# Shaping a minibinder against ApaG

Our target was ApaG from Bacteroidota, annotated as a Co2+/Mg2+ efflux protein.

Here is its sequence: MQALTTHGIRIGVESDFRPGQSFPHRSQYLHVYTIHIKNYNEYPVQLISRHWDITEGDGSKKVVDGPGVVGEQPLIEPEGFHSYSSFCVLAFPLGRMSGYYTMIRLDTGEAFNVDIPAFNLVVPDLLN

And here is the 88-residue minibinder we started from: MKIKELSENNEELRKIIVENAKKNLEPYPPSDSNGKPVQVGSFEFEFDGEKYTANVLLQYDEEKGYSTIQAAIIDEEGEQKELEFQIP

This is the structural model for those sequences.
Amino acid sequence: MQALTTHGIRIGVESDFRPGQSFPHRSQYLHVYTIHIKNYNEYPVQLISRHWDITEGDGSKKVVDGPGVVGEQPLIEPEGFHSYSSFCVLAFPLGRMSGYYTMIRLDTGEAFNVDIPAFNLVVPDLLN
Amino acid sequence: MKIKELSENNEELRKIIVENAKKNLEPYPPSDSNGKPVQVGSFEFEFDGEKYTANVLLQYDEEKGYSTIQAAIIDEEGEQKELEFQIP
């Protein structure tokens, strides 16, 4: 598991390749990832938006920007925790994701970015 | 082109995605892992004269009492659009 702490917010990432929902002959490689968020601050925060940088095995890049995560903008209390799962469909058997969340501290309204640790999306051994 | 016109607010599209997801979802991780109820699936569908593949992930939100489907829609040219739907 990769993890980073930014502004008192810890982001942990786990990912798995899904052979049963992948179609190598169509260049579709599905990876499920789970994000773990811990708020170590004394103030509550709210996740407002996400930004992802996705690099495919051929070096091509895609950006994903959107509000919240999985249809919600979770409020995370001091010492609170939030986790969610999502997925990424790559065209190549190797890729990389990194990015950040934009959050606000609810006591002041101040916005800040929280880094998401970069992680590789790898098909384990060559799949036929 | 047409893939960019797909919208989470289109009721016909929502019905197609939800109906096909119900037929094609499998546990992730397998149900014997005692994990949270996350299911993953894929299927082909047609909408507005175009063919697509959908890759879907369903999660149940115990606090809200409903499930959310995340869908990656891919057209025949490989262009991808992500949509999210709620299921009671």

The site lay across the target's strands and neighboring loops. It combined hydrophobic side chains, including Phe23, Leu30, Val32, Val70, Phe87 and Val89, with polar Gln21, Gln28, Ser85 and Ser86 and charged Arg18, Arg26 and Glu72. Every structure, and every verdict on whether binding rose, fell or held, was computed rather than measured.

## Trial 1: K36I/E44D/N55I

In the starting binder, loop residue Lys36 grazed target Ser83, Glu44 on strand 1 formed a salt bridge with target Arg26, and Asn55 on strand 2 lay against target Leu30 and Val89.

Predicted binding hardly moved, so the start remained the running best. Asp44 and Ile55 kept the old contacts, and Ile36 met target Thr34 and Ser83. Binder Tyr28 lost contacts, perhaps offsetting that gain.

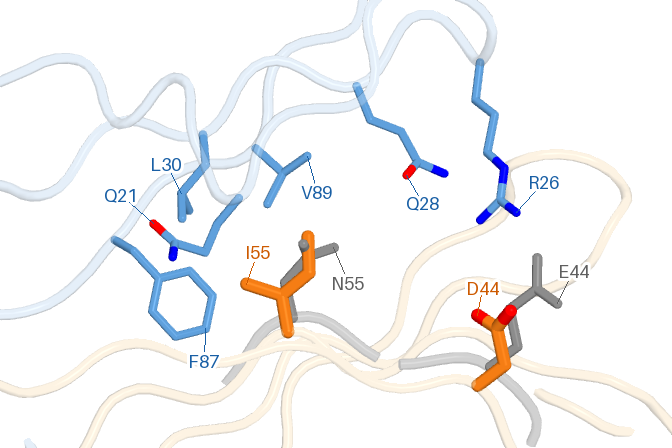
N55I and E44D near target Arg26, Leu30 and Val89, with old side chains gray, new ones orange and target residues blue. The close-ups each come from a single predicted structure, whose polar contacts are dashed; the text follows the consensus of the predictions, so the two can differ.

## Trial 2: E44K/L57V/T68S

Binder Glu44 paired with target Arg26, Leu57 on strand 2 covered target Val32 and Ser85 through Phe87, and Thr68 on strand 3 touched target Val70.

This variant came out far behind in the prediction and could not be placed reliably on the target. Lysine facing arginine and a shorter side chain at 57 were both plausible causes, but neither was tested alone.

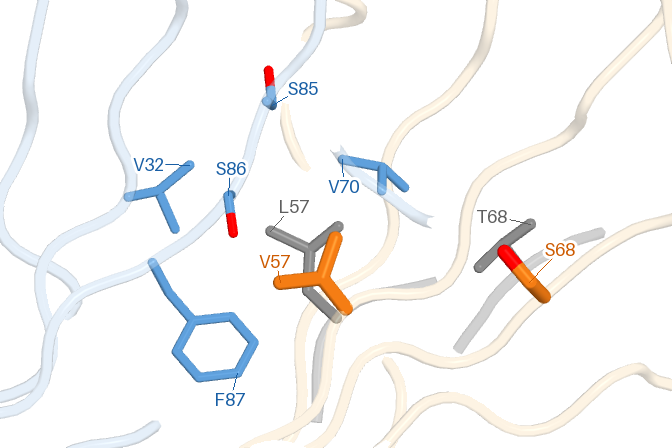
L57V and T68S with target Val32, Val70 and Phe87.

## Trial 3: N9Y/Q59H/Q70E

The binder's Asn9 had no lasting target contact. Its Gln59, on strand 2, and Gln70, on strand 3, both hydrogen-bonded to the backbone of target Ser85. Gln70 also bonded to target Ser86 and touched Val70 and Phe87.

The result was a far better predicted binder and became the running best. His59 rested on target Val70, Glu70 retained target Ser86 and Phe87, and Tyr9 stayed unengaged. Elsewhere, binder Lys36 gained a salt bridge to target Glu72. The two strand mutations seemed the likelier contributors, though we could not divide the credit.

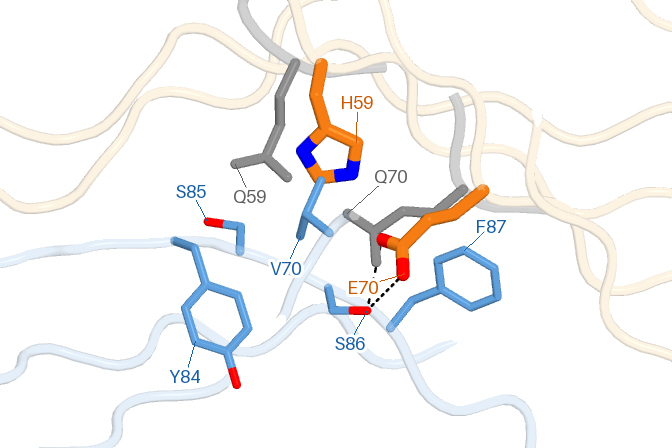
Q70E and Q59H beside target Val70, Ser85, Ser86 and Phe87.

## Trial 4: E76Y

Glu76, in a binder loop, only brushed target Arg26.

The mutation was expected to hurt badly. Tyr76 found no stable partner, and binder Glu26 and Tyr28 lost contacts with target Arg18. Negative charge near the target's Arg26 may have mattered, but the local contacts did not explain so large a drop.

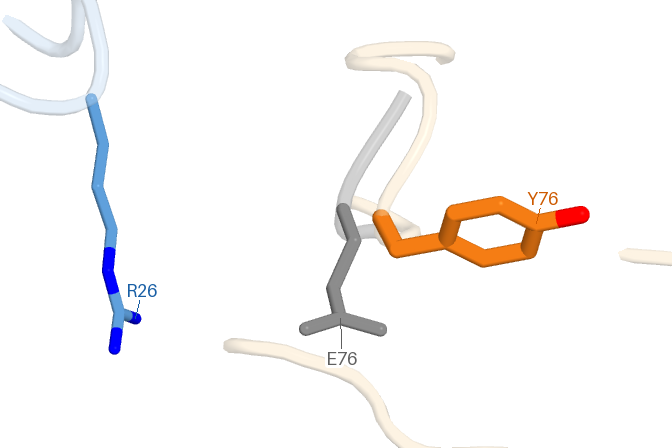
E76Y near target Arg26.

## Trial 5: F43M/N55L/K64Y

On the binder, Phe43 of strand 1 skimmed target Phe23, Asn55 touched target Leu30 and Val89, and loop residue Lys64 formed a salt bridge with target Glu72.

Together, the mutations were predicted to impair binding severely. Leu55 added contact with target Phe23, but Met43 and Tyr64 held nothing steadily. Losing the Lys64 bridge, along with one between binder Glu26 and target Arg18, may have outweighed the extra packing.

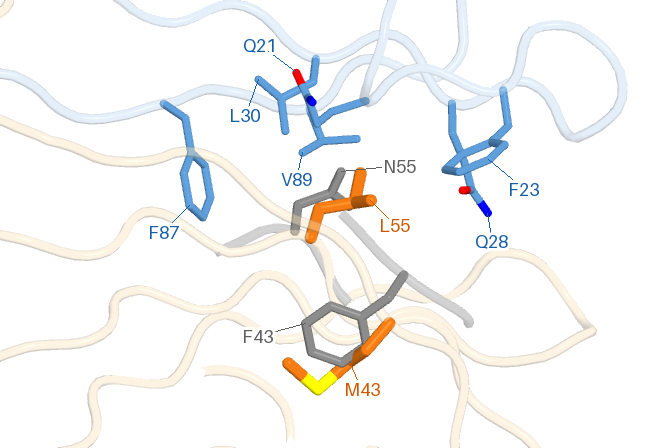
N55L and F43M with target Phe23, Leu30 and Val89.

## Trial 6: H59E/A71L/Q86I

Binder His59 leaned on target Val70, Ala71 on strand 3 scarcely reached target Phe87, and Gln86 on strand 4 had no regular partner.

We got a much poorer predicted binder, with no trustworthy bound arrangement. Perhaps a charge suited the target's Val70 poorly, or leucine crowded the binder's own fold.

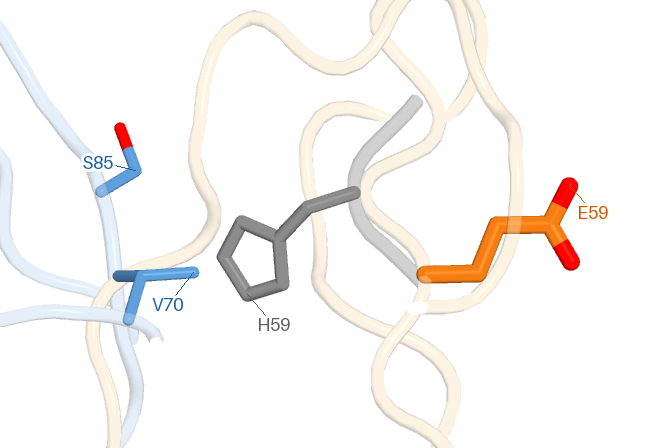
H59E near target Val70 and Ser85.

## Trial 7: S31I/D32A/E84P

All three binder residues made hydrogen bonds: loop residues Ser31 and Asp32 to target Glu14 and His36, respectively, and Glu84 on strand 4 to the backbone of target Gly71.

The prediction put this variant far behind and left its placement uncertain. None of the new side chains could make those bonds, and proline may also have distorted the strand.

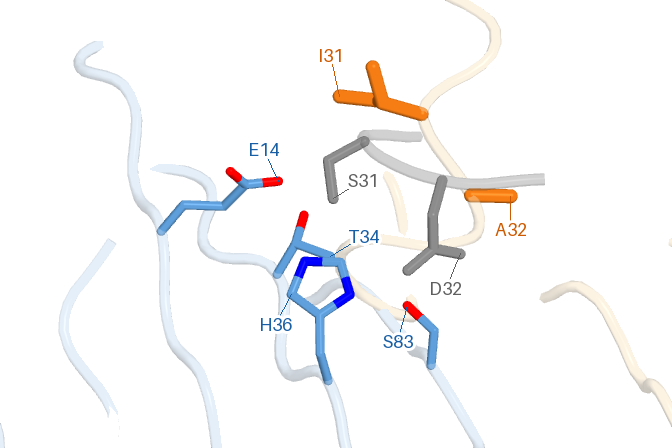
S31I and D32A near target Glu14 and His36, with the variant laid onto the earlier design's pose.

## Trial 8: N55H

Here binder Asn55, lying against target Leu30 and Val89, changed alone.

Histidine was predicted to improve binding and joined the running best. It kept both contacts, reached target Phe23 and Phe87, and hydrogen-bonded to target Gln28 and the Gln21 backbone. Why might that work? A compact ring with polar nitrogens could cover a hydrophobic patch while also satisfying its polar rim.

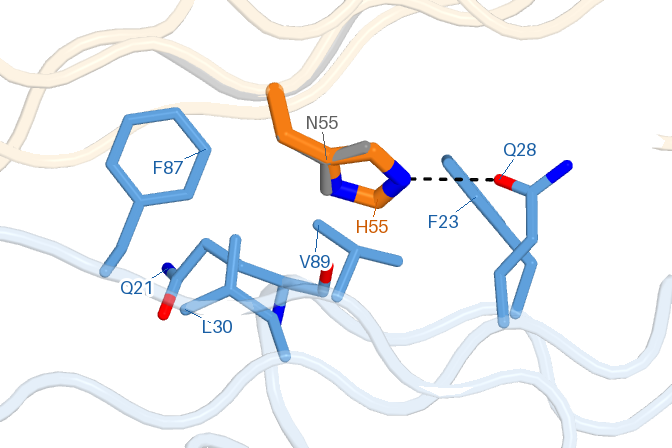
N55H among target Gln21, Phe23, Gln28, Leu30, Phe87 and Val89.

## Trial 9: E70D

Binder Glu70 hydrogen-bonded to target Ser86 and lay against Phe87.

Shortening it left predicted binding about level, and the running best stood. Asp70 only grazed target Val70 and Phe87, which suggested that the hydrogen bond was dispensable.

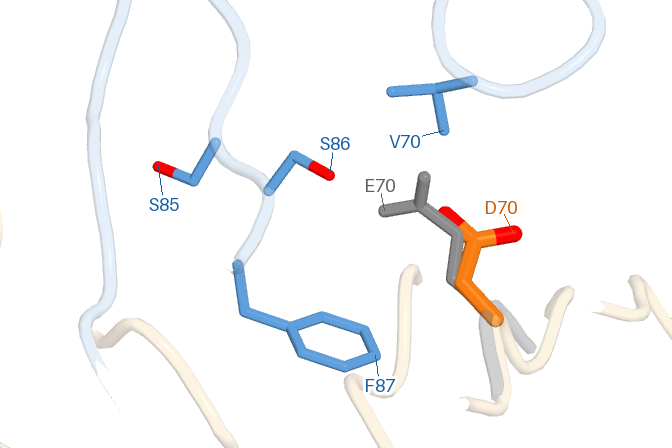
E70D with target Val70, Ser86 and Phe87.

## Trial 10: A72Y

Ala72, on the binder's strand 3, set its methyl group against target Phe87.

Tyrosine made a far poorer predicted binder. It did add a hydrogen bond to the backbone of target Phe87 and contact with Val89, but binder Glu82 lost its salt bridge to target Lys62. The large ring may have kept the surfaces from settling together.

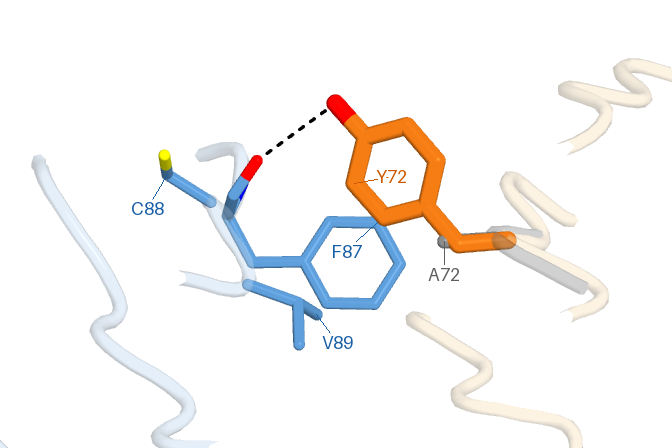
A72Y beside target Phe87 and Val89.

## Trial 11: E26F/Y28E/E84Q

In a binder loop, Glu26 engaged target Arg18 and Gln21, while Tyr28 touched target Asp16, Arg18 and Val32. Binder Glu84 bonded to the backbone of target Gly71.

This combination came out behind in the prediction. Phe26 merely rested on target Gln21, Glu28 had no steady partner, and Gln84 made only glancing contact. The accumulated loss of polar interactions was a plausible cause.

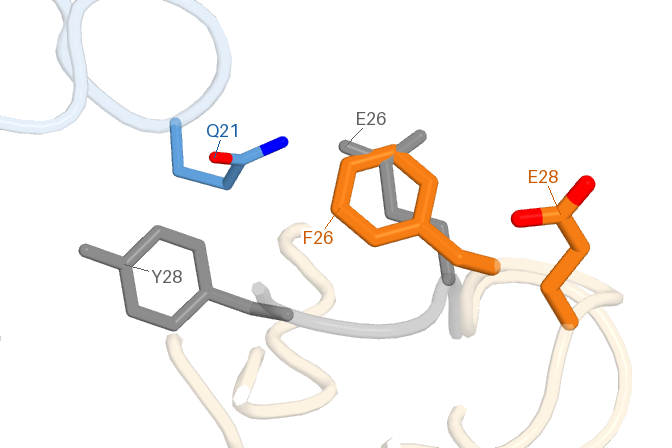
Y28E and E26F near target Gln21, with the old binder laid onto the new pose.

## Trial 12: Y28W/D61Q/E82D

Binder Tyr28 hydrogen-bonded to target Asp16, Asp61 on strand 2 sat near the like-charged target Glu72, and Glu82 on strand 4 paired with target Lys62.

The prediction was essentially a tie, so nothing was carried forward. Trp28 kept the packing without the hydrogen bond, Gln61 bonded to target Glu72, and Asp82 lost the salt bridge. Relief of repulsion may have balanced the losses.

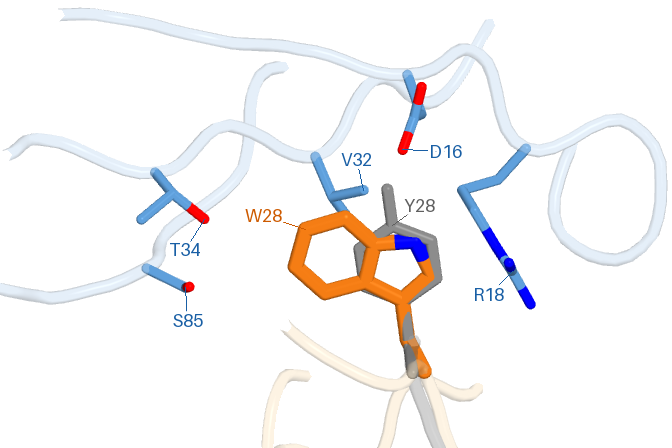
Y28W with target Asp16, Arg18 and Val32.

## Trial 13: A72P

We returned to binder Ala72, facing target Phe87.

Proline was expected to hurt greatly. It still touched that ring, but proline lacks a backbone amide hydrogen and probably disturbed strand 3. As with tyrosine, the bridge from binder Glu82 to target Lys62 disappeared.

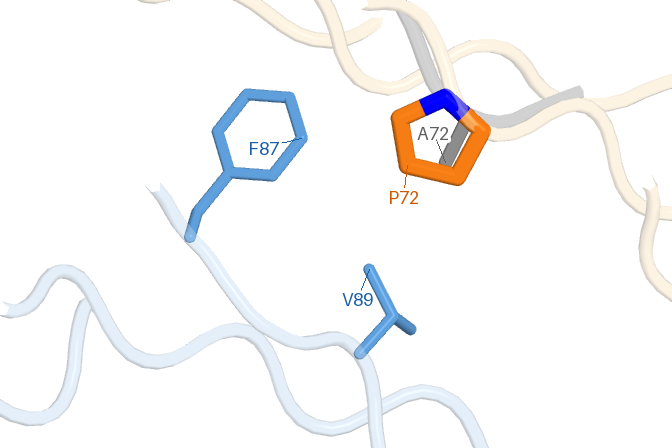
A72P beside target Phe87 and Val89.

## Trial 14: V38T/H55Y/H59F

The binder's loop residue Val38 touched target Ser85, His55 occupied the patch around target Leu30, and His59 met target Val70.

These mutations were predicted to impair binding. Phe59 kept its contact, but Thr38 disengaged. Tyr55 preserved the packing and the bond to target Gln28 while losing the one to the Gln21 backbone. Histidine's geometry may have fitted better, although the loss at 38 could equally have mattered.

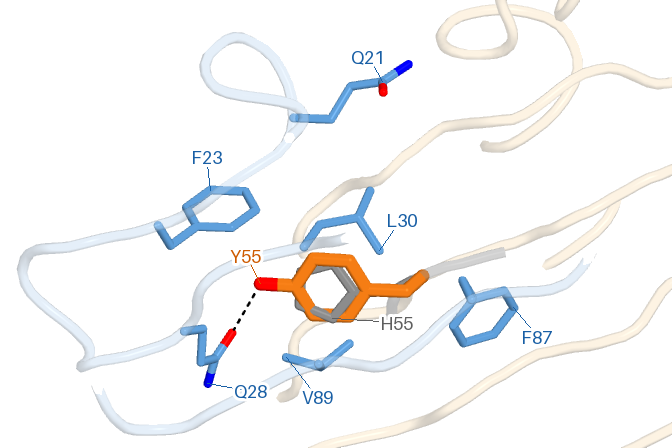
H55Y among target Gln21, Phe23, Gln28 and Leu30.

## Trial 15: E26K/T68I/A72V

Binder Glu26 held target Arg18 and Gln21, Thr68 now only skimmed target Val70, and Ala72 touched target Phe87.

Predicted binding was little changed, and we kept the running best. Lys26 and Ile68 had no stable partners, while Val72 stayed on target Phe87. The binder shifted, gaining contacts with target Val70 and Phe87 that may have compensated for those lost around Arg18.

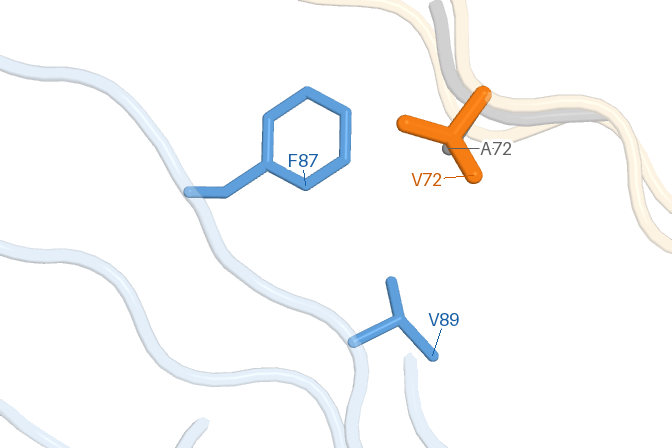
A72V beside target Phe87 and Val89.

## Trial 16: Y28D/L57M/E84M

Binder Tyr28 lay against target Asp16, Arg18 and Val32, Leu57 touched target Ser86 and Phe87, and Glu84 bonded to the backbone of target Gly71.

This variant came out ahead in the prediction and became the running best. Asp28 made no lasting contact, but Met57 extended its reach to target Val32 and Ser85, and Met84 settled on target Val70. Flexible nonpolar side chains may have followed this surface more closely, though no mutation was isolated.

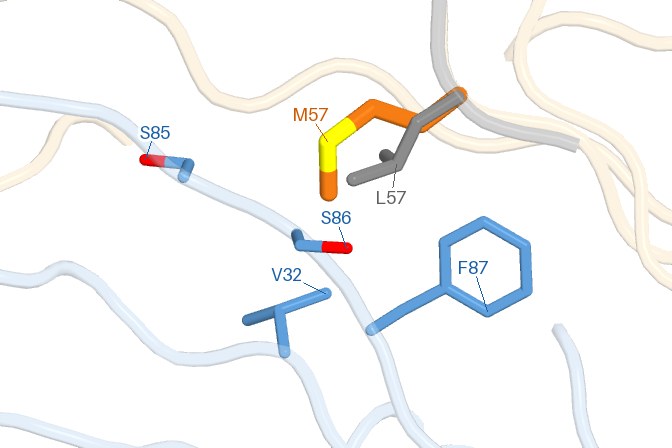
L57M with target Val32, Ser85, Ser86 and Phe87.

## What the target wanted

The overall best, a far better predicted binder than the start, carried N9Y/Y28D/N55H/L57M/Q59H/Q70E/E84M, and its interface was modelled with confidence.

Here is its sequence: MKIKELSEYNEELRKIIVENAKKNLEPDPPSDSNGKPVQVGSFEFEFDGEKYTAHVMLHYDEEKGYSTIEAAIIDEEGEQKELMFQIP

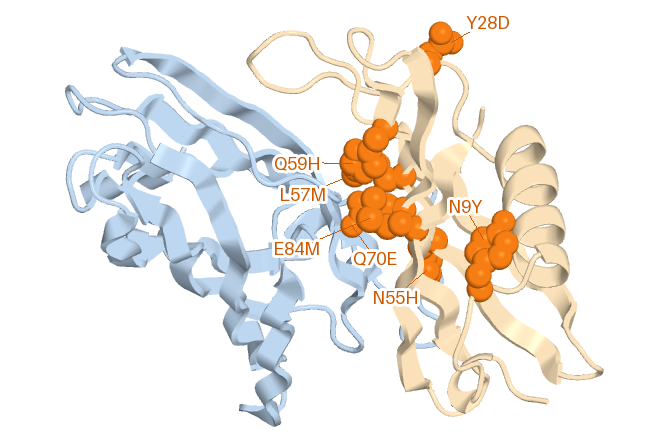
The whole final complex, with the target pale blue, the binder pale orange and side chains that differ from the start as orange spheres.

So what should we take away? The predictions favored an interface carried by binder strands 2 and 3. The clearest preference was histidine at 55, combining packing on target Phe23, Leu30 and Val89 with hydrogen bonds to Gln21 and Gln28. With evidence only from combined mutations, they also favored methionine at 57 across target Val32 and Phe87, plus histidine at 59 and methionine at 84 on target Val70. Binder position 70 accepted either acidic side chain, and 72 suited a small one.

Around that center, the best design paired binder Glu26, Glu44 and Lys64 with target Arg18, Arg26 and Glu72, although the first pair could be lost in a shifted pose. The predictions argued against tyrosine or proline at binder position 72 and tyrosine at 76. More tentatively, they disfavored reversing the charge at 44, shortening 57, putting an acid at 59, or stripping the polar side chains from 31 and 32.